# Shaping a minibinder against a cyanovirin-N domain protein

The target was a cyanovirin-N domain-containing protein from the wheat pathogen Zymoseptoria tritici, and the binder was a helical minibinder of 72 residues.

Target sequence: MAPIFTYAVAALAFAQSAYAVVYAARCKFGNPLVQNNRITRAVCDLTNEHTTKDGSWHYVEVDNECKYLAGDNPRDQPGWAVFVKYCTYYKGVPDA

Starting binder: SEEEQKAVRGVKDKLRKLVLELVDSDLSKEEIRKEFERRMKKIASESNVPERRLKKIGDATGDILEVMLEHM

The site was mostly helical, combining the target's hydrophobic I39, A42 and L46, charged R38 and E49, and aromatic Y86, Y89 and Y90. The binder faced it with helices 1 and 3. All structures and outcomes here were computed, and none was measured.

Each mutant was compared with the parent sequence, the best design up to that point. Residues belong to the binder unless assigned to the target.

## 1. L15M, A60H, V67N, M68Q

One would expect this mutant to bind far more weakly than the parent sequence. It could not be placed reliably. A60 had rested against target A42 and L46, V67 against target F29, N36, R38 and I39, and M68 against target F29. Making all three more polar plausibly spoiled those contacts.

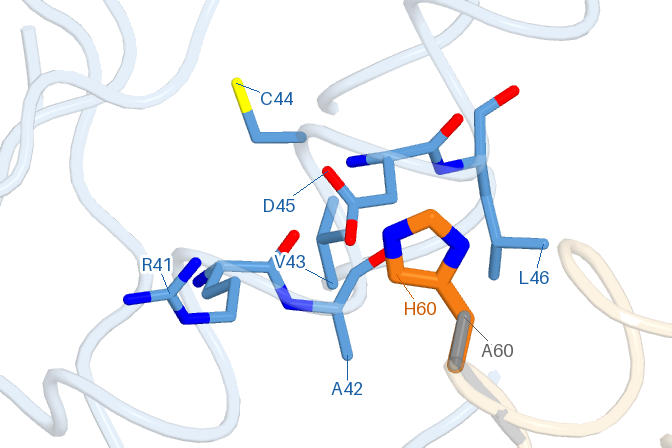
A60H overlaid on the parent pose by target R41 through L46, with the old side chain gray, the new one orange and target residues blue. Throughout, dashed lines are the polar contacts of just the one model drawn; a bond that most other predictions lack is treated as absent in the text.

## 2. L15Y, V19L, I57M, D63V

Under these mutations, predicted affinity fell steeply, and no dependable pose emerged. Valine could not reproduce D63's salt bridge with target R38, while positions 15 and 19 grew larger beside target Y90. Either might have mattered.

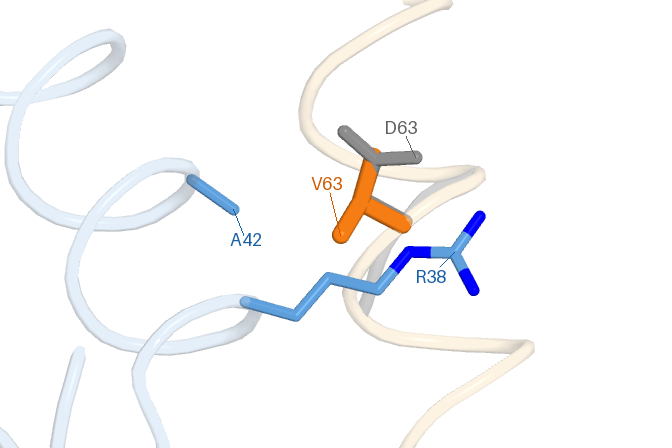
D63V overlaid on the parent pose, with target R38 and A42.

## 3. I57V

With I57V in place, the target was predicted to be engaged better. Isoleucine had leaned on target E49, whereas the shorter valine only grazed target L46 and E49. K12 gained side-chain contact and a backbone hydrogen bond with target L46, and R53 bonded to the target's E49 backbone. Trimming the side chain may have let these neighbours settle closer. This mutant became the parent sequence.

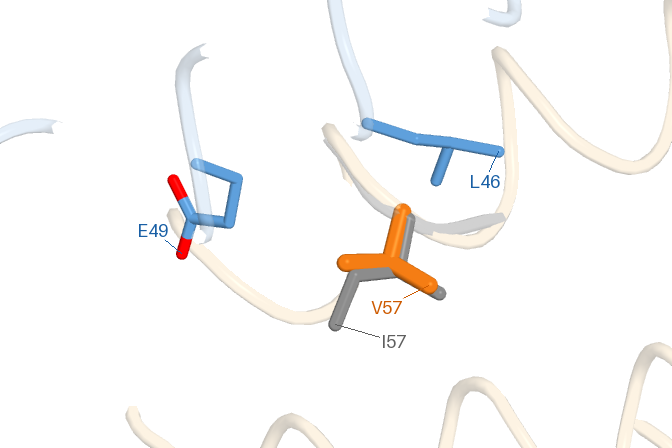
I57V beside target L46 and E49.

## 4. R38K, K56R, V57I

These changes hurt predicted binding. Binder position 38 made no lasting contact with either side chain, R56 lost lysine's faint contacts with target D45, N48 and E49, and I57 only brushed target L46. Undoing the previous mutation may have contributed, but the contacts explained little.

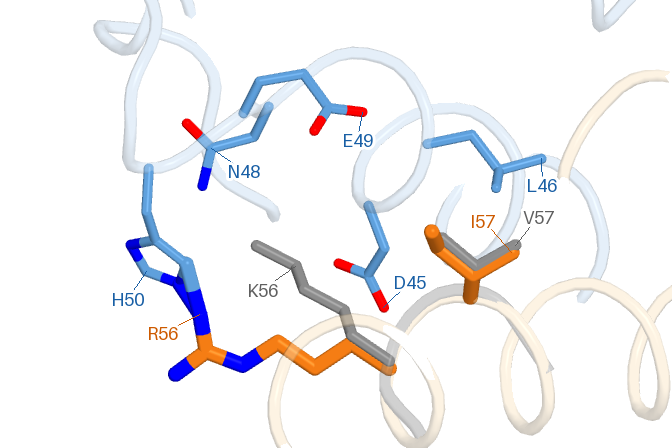
K56R and V57I with target D45, L46, N48, E49 and H50.

## 5. E70D

The E70D mutant's computed affinity sank far below the parent's, leaving no trustworthy pose. E70 had formed a salt bridge with target R38. Aspartate keeps the charge but is one methylene shorter, which suggests that reach mattered here.

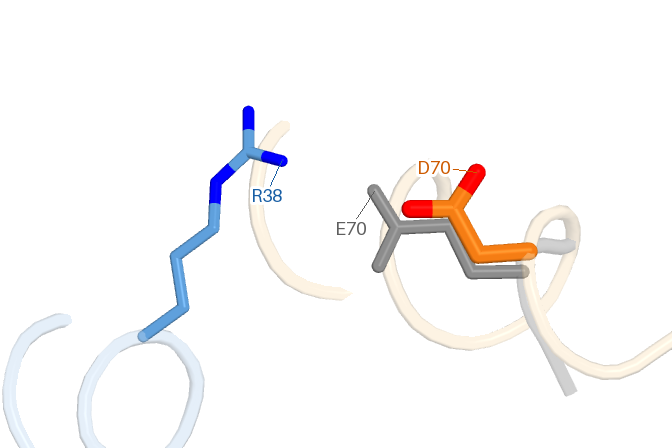
E70D overlaid on the parent pose, with target R38.

## 6. V8I, D24N, A60I, M68N

The affinity prediction for this mutant came back sharply lower, with its placement unresolved. V8 and D24 had been marginal contacts. Branched isoleucine may have crowded A60's spot against target A42 and L46, and asparagine was a short, polar substitute for M68 against target F29 and Y90.

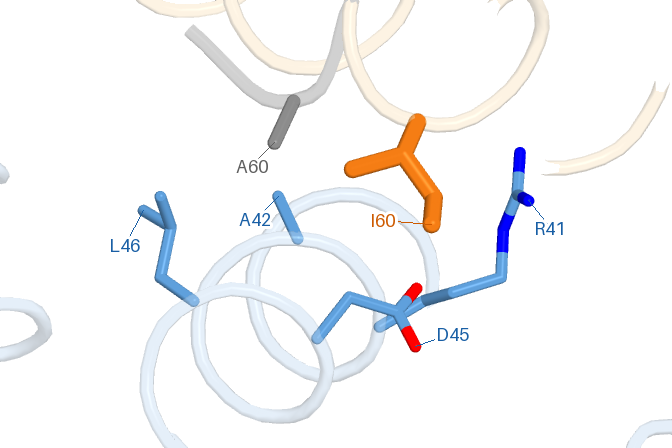
A60I with target R41, A42, D45 and L46.

## 7. K12I, K17P, K56R

One would expect this mutant to bind more tightly than the parent sequence. I12 gave up lysine's hydrogen bond but kept contact with target L46 and Y86, a greasy patch that plausibly suited it. R56 now lay against target E49 and formed a salt bridge, while P17 had no stable contact.

Q5 gained hydrogen bonds to the target's E49 and H50 backbone, V8 met target E49, and V67 and H71 left target F29. No mutation could be credited alone, and all three were carried forward.

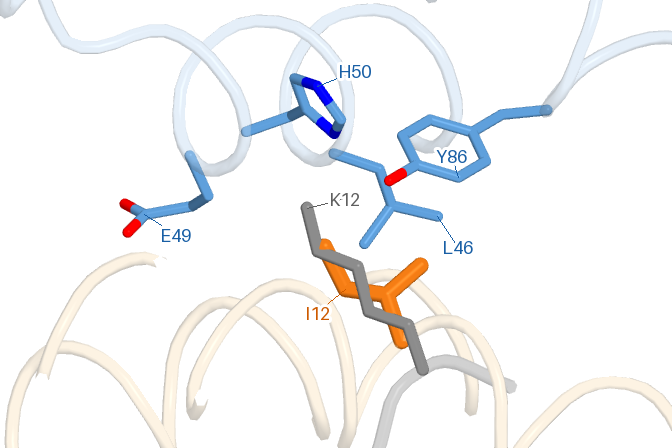
K12I among target L46, E49, H50 and Y86.

## 8. R9E, I12F, R16Y, A60E

Under these mutations, modelled affinity dropped heavily, and no credible complex formed. R9 had lain along target H50 and R16 along target Y89 and Y90, each donating a backbone hydrogen bond that its replacement probably could not match. The mutant also put bulk at position 12 and charge at 60, both beside target L46.

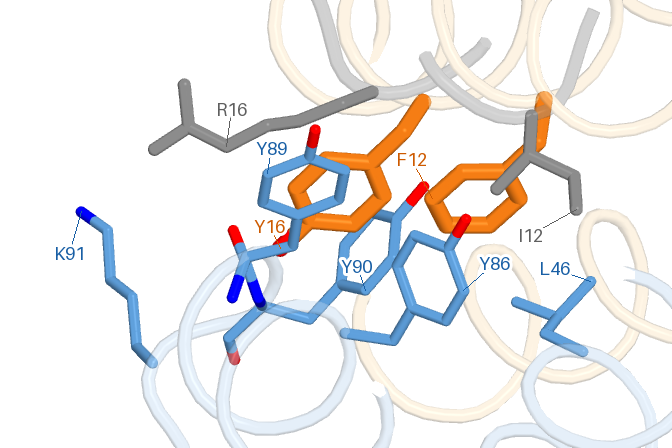
R16Y and I12F overlaid on the parent pose, with target L46, Y86, Y89, Y90 and K91.

## 9. Q5L, I12D, R16F

With these in place, predicted engagement was far worse. L5 touched target H50, T51 and T52, and F16 kept target Y89 and Y90, but both forfeited backbone hydrogen bonds. D12 bonded to target H50 and Y86 but left target L46. R9 lost its hydrogen bond and approached the like-charged target K85, while D13 lost target K85 and Y89. Helix 1's polar network appeared to unravel.

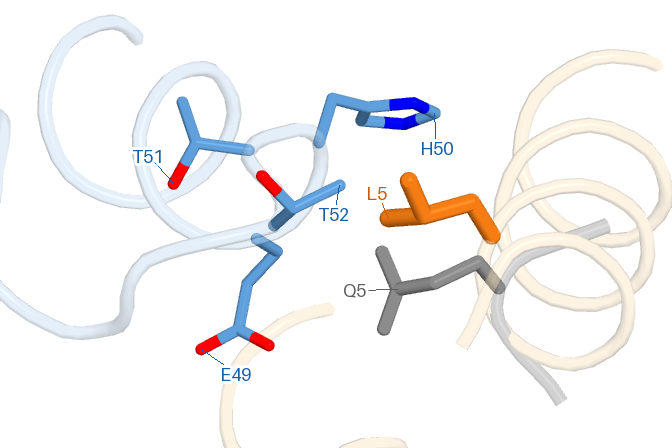
Q5L beside target E49, H50, T51 and T52.

## 10. T61Q

The T61Q change badly hurt predicted binding. Threonine had scarcely reached target L46 and Y90, whereas glutamine pressed against the first and hydrogen-bonded to the second. However, V57 lost target L46, I64 lost target I39, and D63 lost its salt bridge with target R41. The longer side chain may have wedged helix 3 away, showing how a local gain can cost more elsewhere.

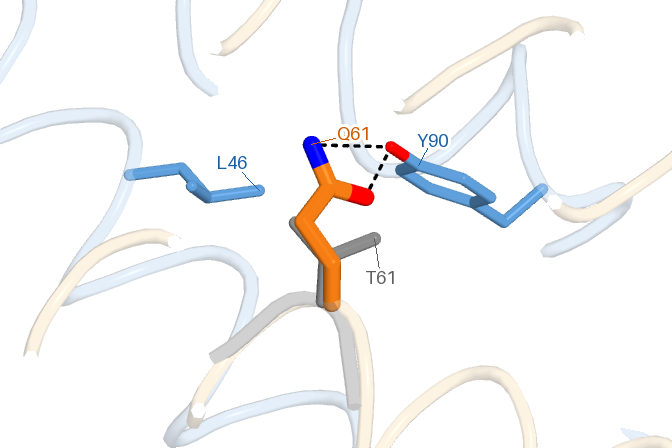
T61Q with target L46 and Y90.

## 11. Q5Y, V8Y, R16I, V19L

This mutant's computed affinity fell far below the parent's, and its pose was uncertain. It removed the Q5 and R16 side chains that had bonded to the target's backbone. It also enlarged V8 and V19, perhaps crowding target E49 and Y90.

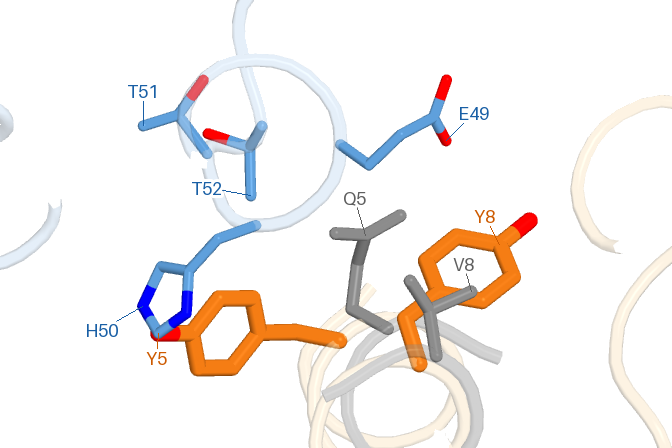
Q5Y and V8Y overlaid on the parent pose, with target E49, H50, T51 and T52.

## 12. D13G, L15M, E66Y

The affinity forecast for this mutant was much lower. Glycine erased D13's salt bridge with target K85 and hydrogen bond to target Y89, and may have loosened the helix. Positions 15 and 66 remained peripheral. I12 gained target H50, but R16 lost its bond to the target's Y89 backbone and D63 its pairing with target R41.

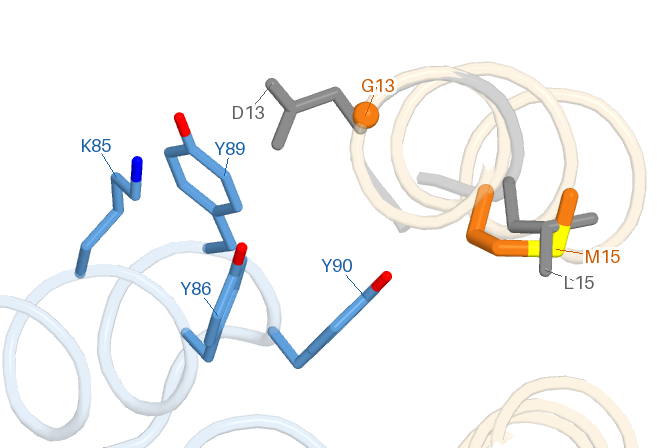
D13G and L15M with target K85, Y86, Y89 and Y90.

## 13. Q5E, I12L, D63W

One would expect this mutant to bind far more weakly. Losing D63's salt bridges with target R38 and R41 may have helped dislodge it, for it adopted a different pose. W63 lay among target V22, H58, V60, K67 and L69, E5 bonded to target Y19, and L12 met target Q16 and A18.

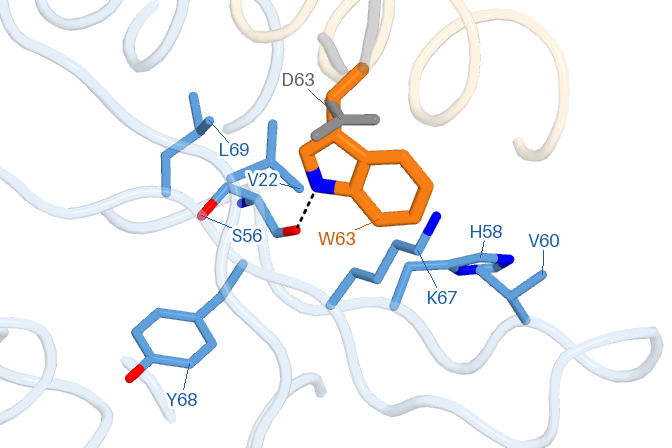
D63W with the old binder overlaid on the new pose, by target V22, S56, H58, V60, K67, Y68 and L69.

## 14. R56Y, E66D, V67E

Under these mutations, predicted affinity went far down, without a convincing pose. Tyrosine could not replace R56's salt bridge with target E49. Glutamate brought charge to where V67 had nestled against target R38 and I39, while E66 had contributed little contact.

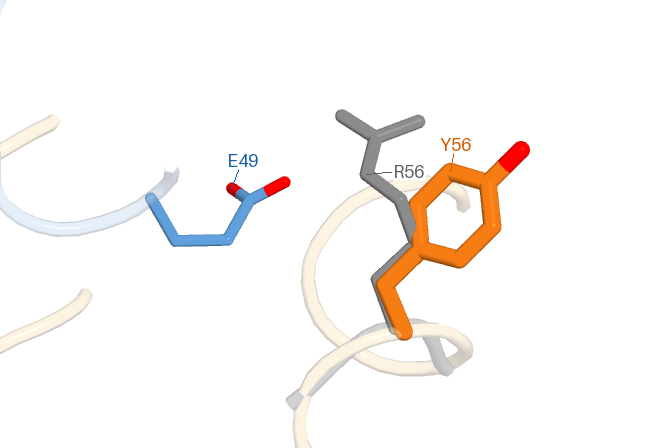
R56Y overlaid on the parent pose, with target E49.

## 15. I12L, R16L, A60F

With these in place, modelled engagement was much worse, and no clear placement was found. L12 reshaped the contact with target L46 and Y86, and L16 could not donate arginine's hydrogen bond to target Y89. Phenylalanine was probably too large for A60's space against target A42 and L46.

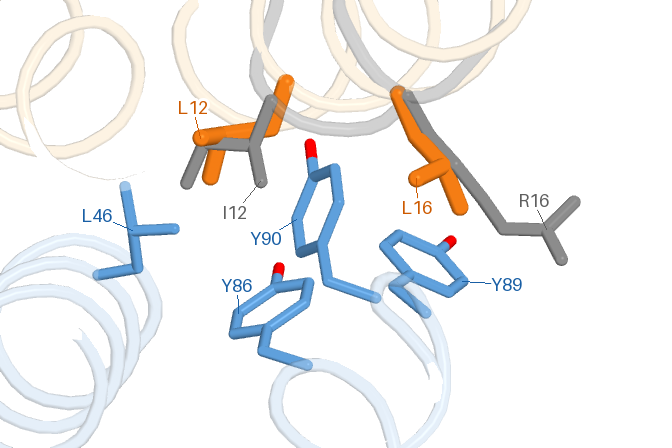
I12L and R16L overlaid on the parent pose, with target L46, Y86, Y89 and Y90.

## 16. Q5K, L20I, R53K

These changes weakened predicted binding. K5 lost glutamine's backbone hydrogen bonds and merely skimmed target H50 and T52. K53 kept the salt bridge with target E49 but not the backbone bond, suggesting that charge alone was insufficient. Position 20 stayed marginal. D63 lost target R41, and renewed contacts with target F29 and Y90 apparently did not compensate.

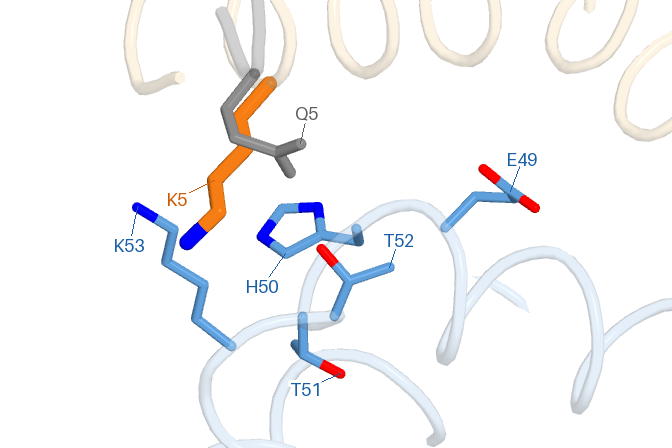
Q5K with target E49, H50, T51, T52 and K53.

## 17. R52H, V57I, H71N, M72Q

This mutant's predicted affinity rose above the parent's. Positions 52, 71 and 72 had no persistent target contact before or after, and I57 kept target L46 but left target E49. R16's backbone gained a hydrogen bond to target Y90, which M68 also contacted. R56 lay less closely against target E49, and D63 lost target R41.

The contacts did not clearly explain the gain. Since valine had won earlier, the preference at 57 may depend on context. All four mutations were kept.

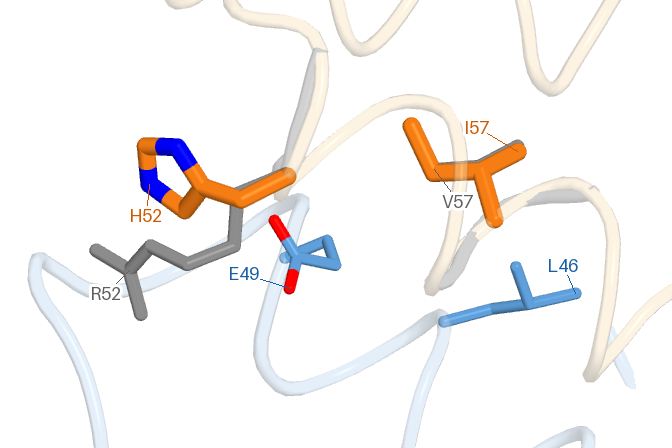
V57I and R52H with target L46 and E49.

## What the target wants

Mutant 17 was the best design, with a confidently modelled interface and far better predicted binding than the start. It carried K12I, K17P, R52H, K56R, H71N and M72Q.

Final binder: SEEEQKAVRGVIDKLRPLVLELVDSDLSKEEIRKEFERRMKKIASESNVPEHRLKRIGDATGDILEVMLENQ

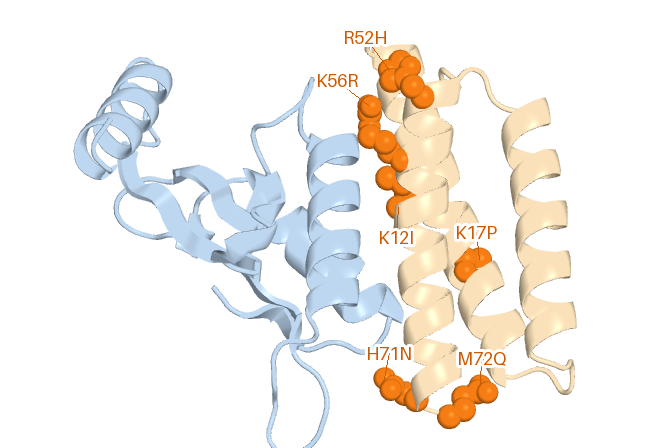
The final complex, with the target pale blue, the binder pale orange and side chains that differ from the start as orange spheres.

The predictions favored a compact, hydrophobic centre: I12 against target L46 and Y86, valine or isoleucine at 57, and small A60 against target A42 and L46. V19, I64, V67 and M68 extended this surface towards target I39 and Y90.

Around it, they favored polar side chains of suitable reach. Q5, R9, R16 and R53 bonded to the target's backbone, and D13 to target Y89. Arginines at 53 and 56 paired with target E49, while D63 and E70 paired with target R38.

The clearest things to avoid, each tested alone, were lengthening T61 to glutamine and shortening E70 to aspartate. Enlarging A60, making V67 or M68 polar, and replacing Q5, R16 or D63 also accompanied predicted losses, though always alongside other mutations.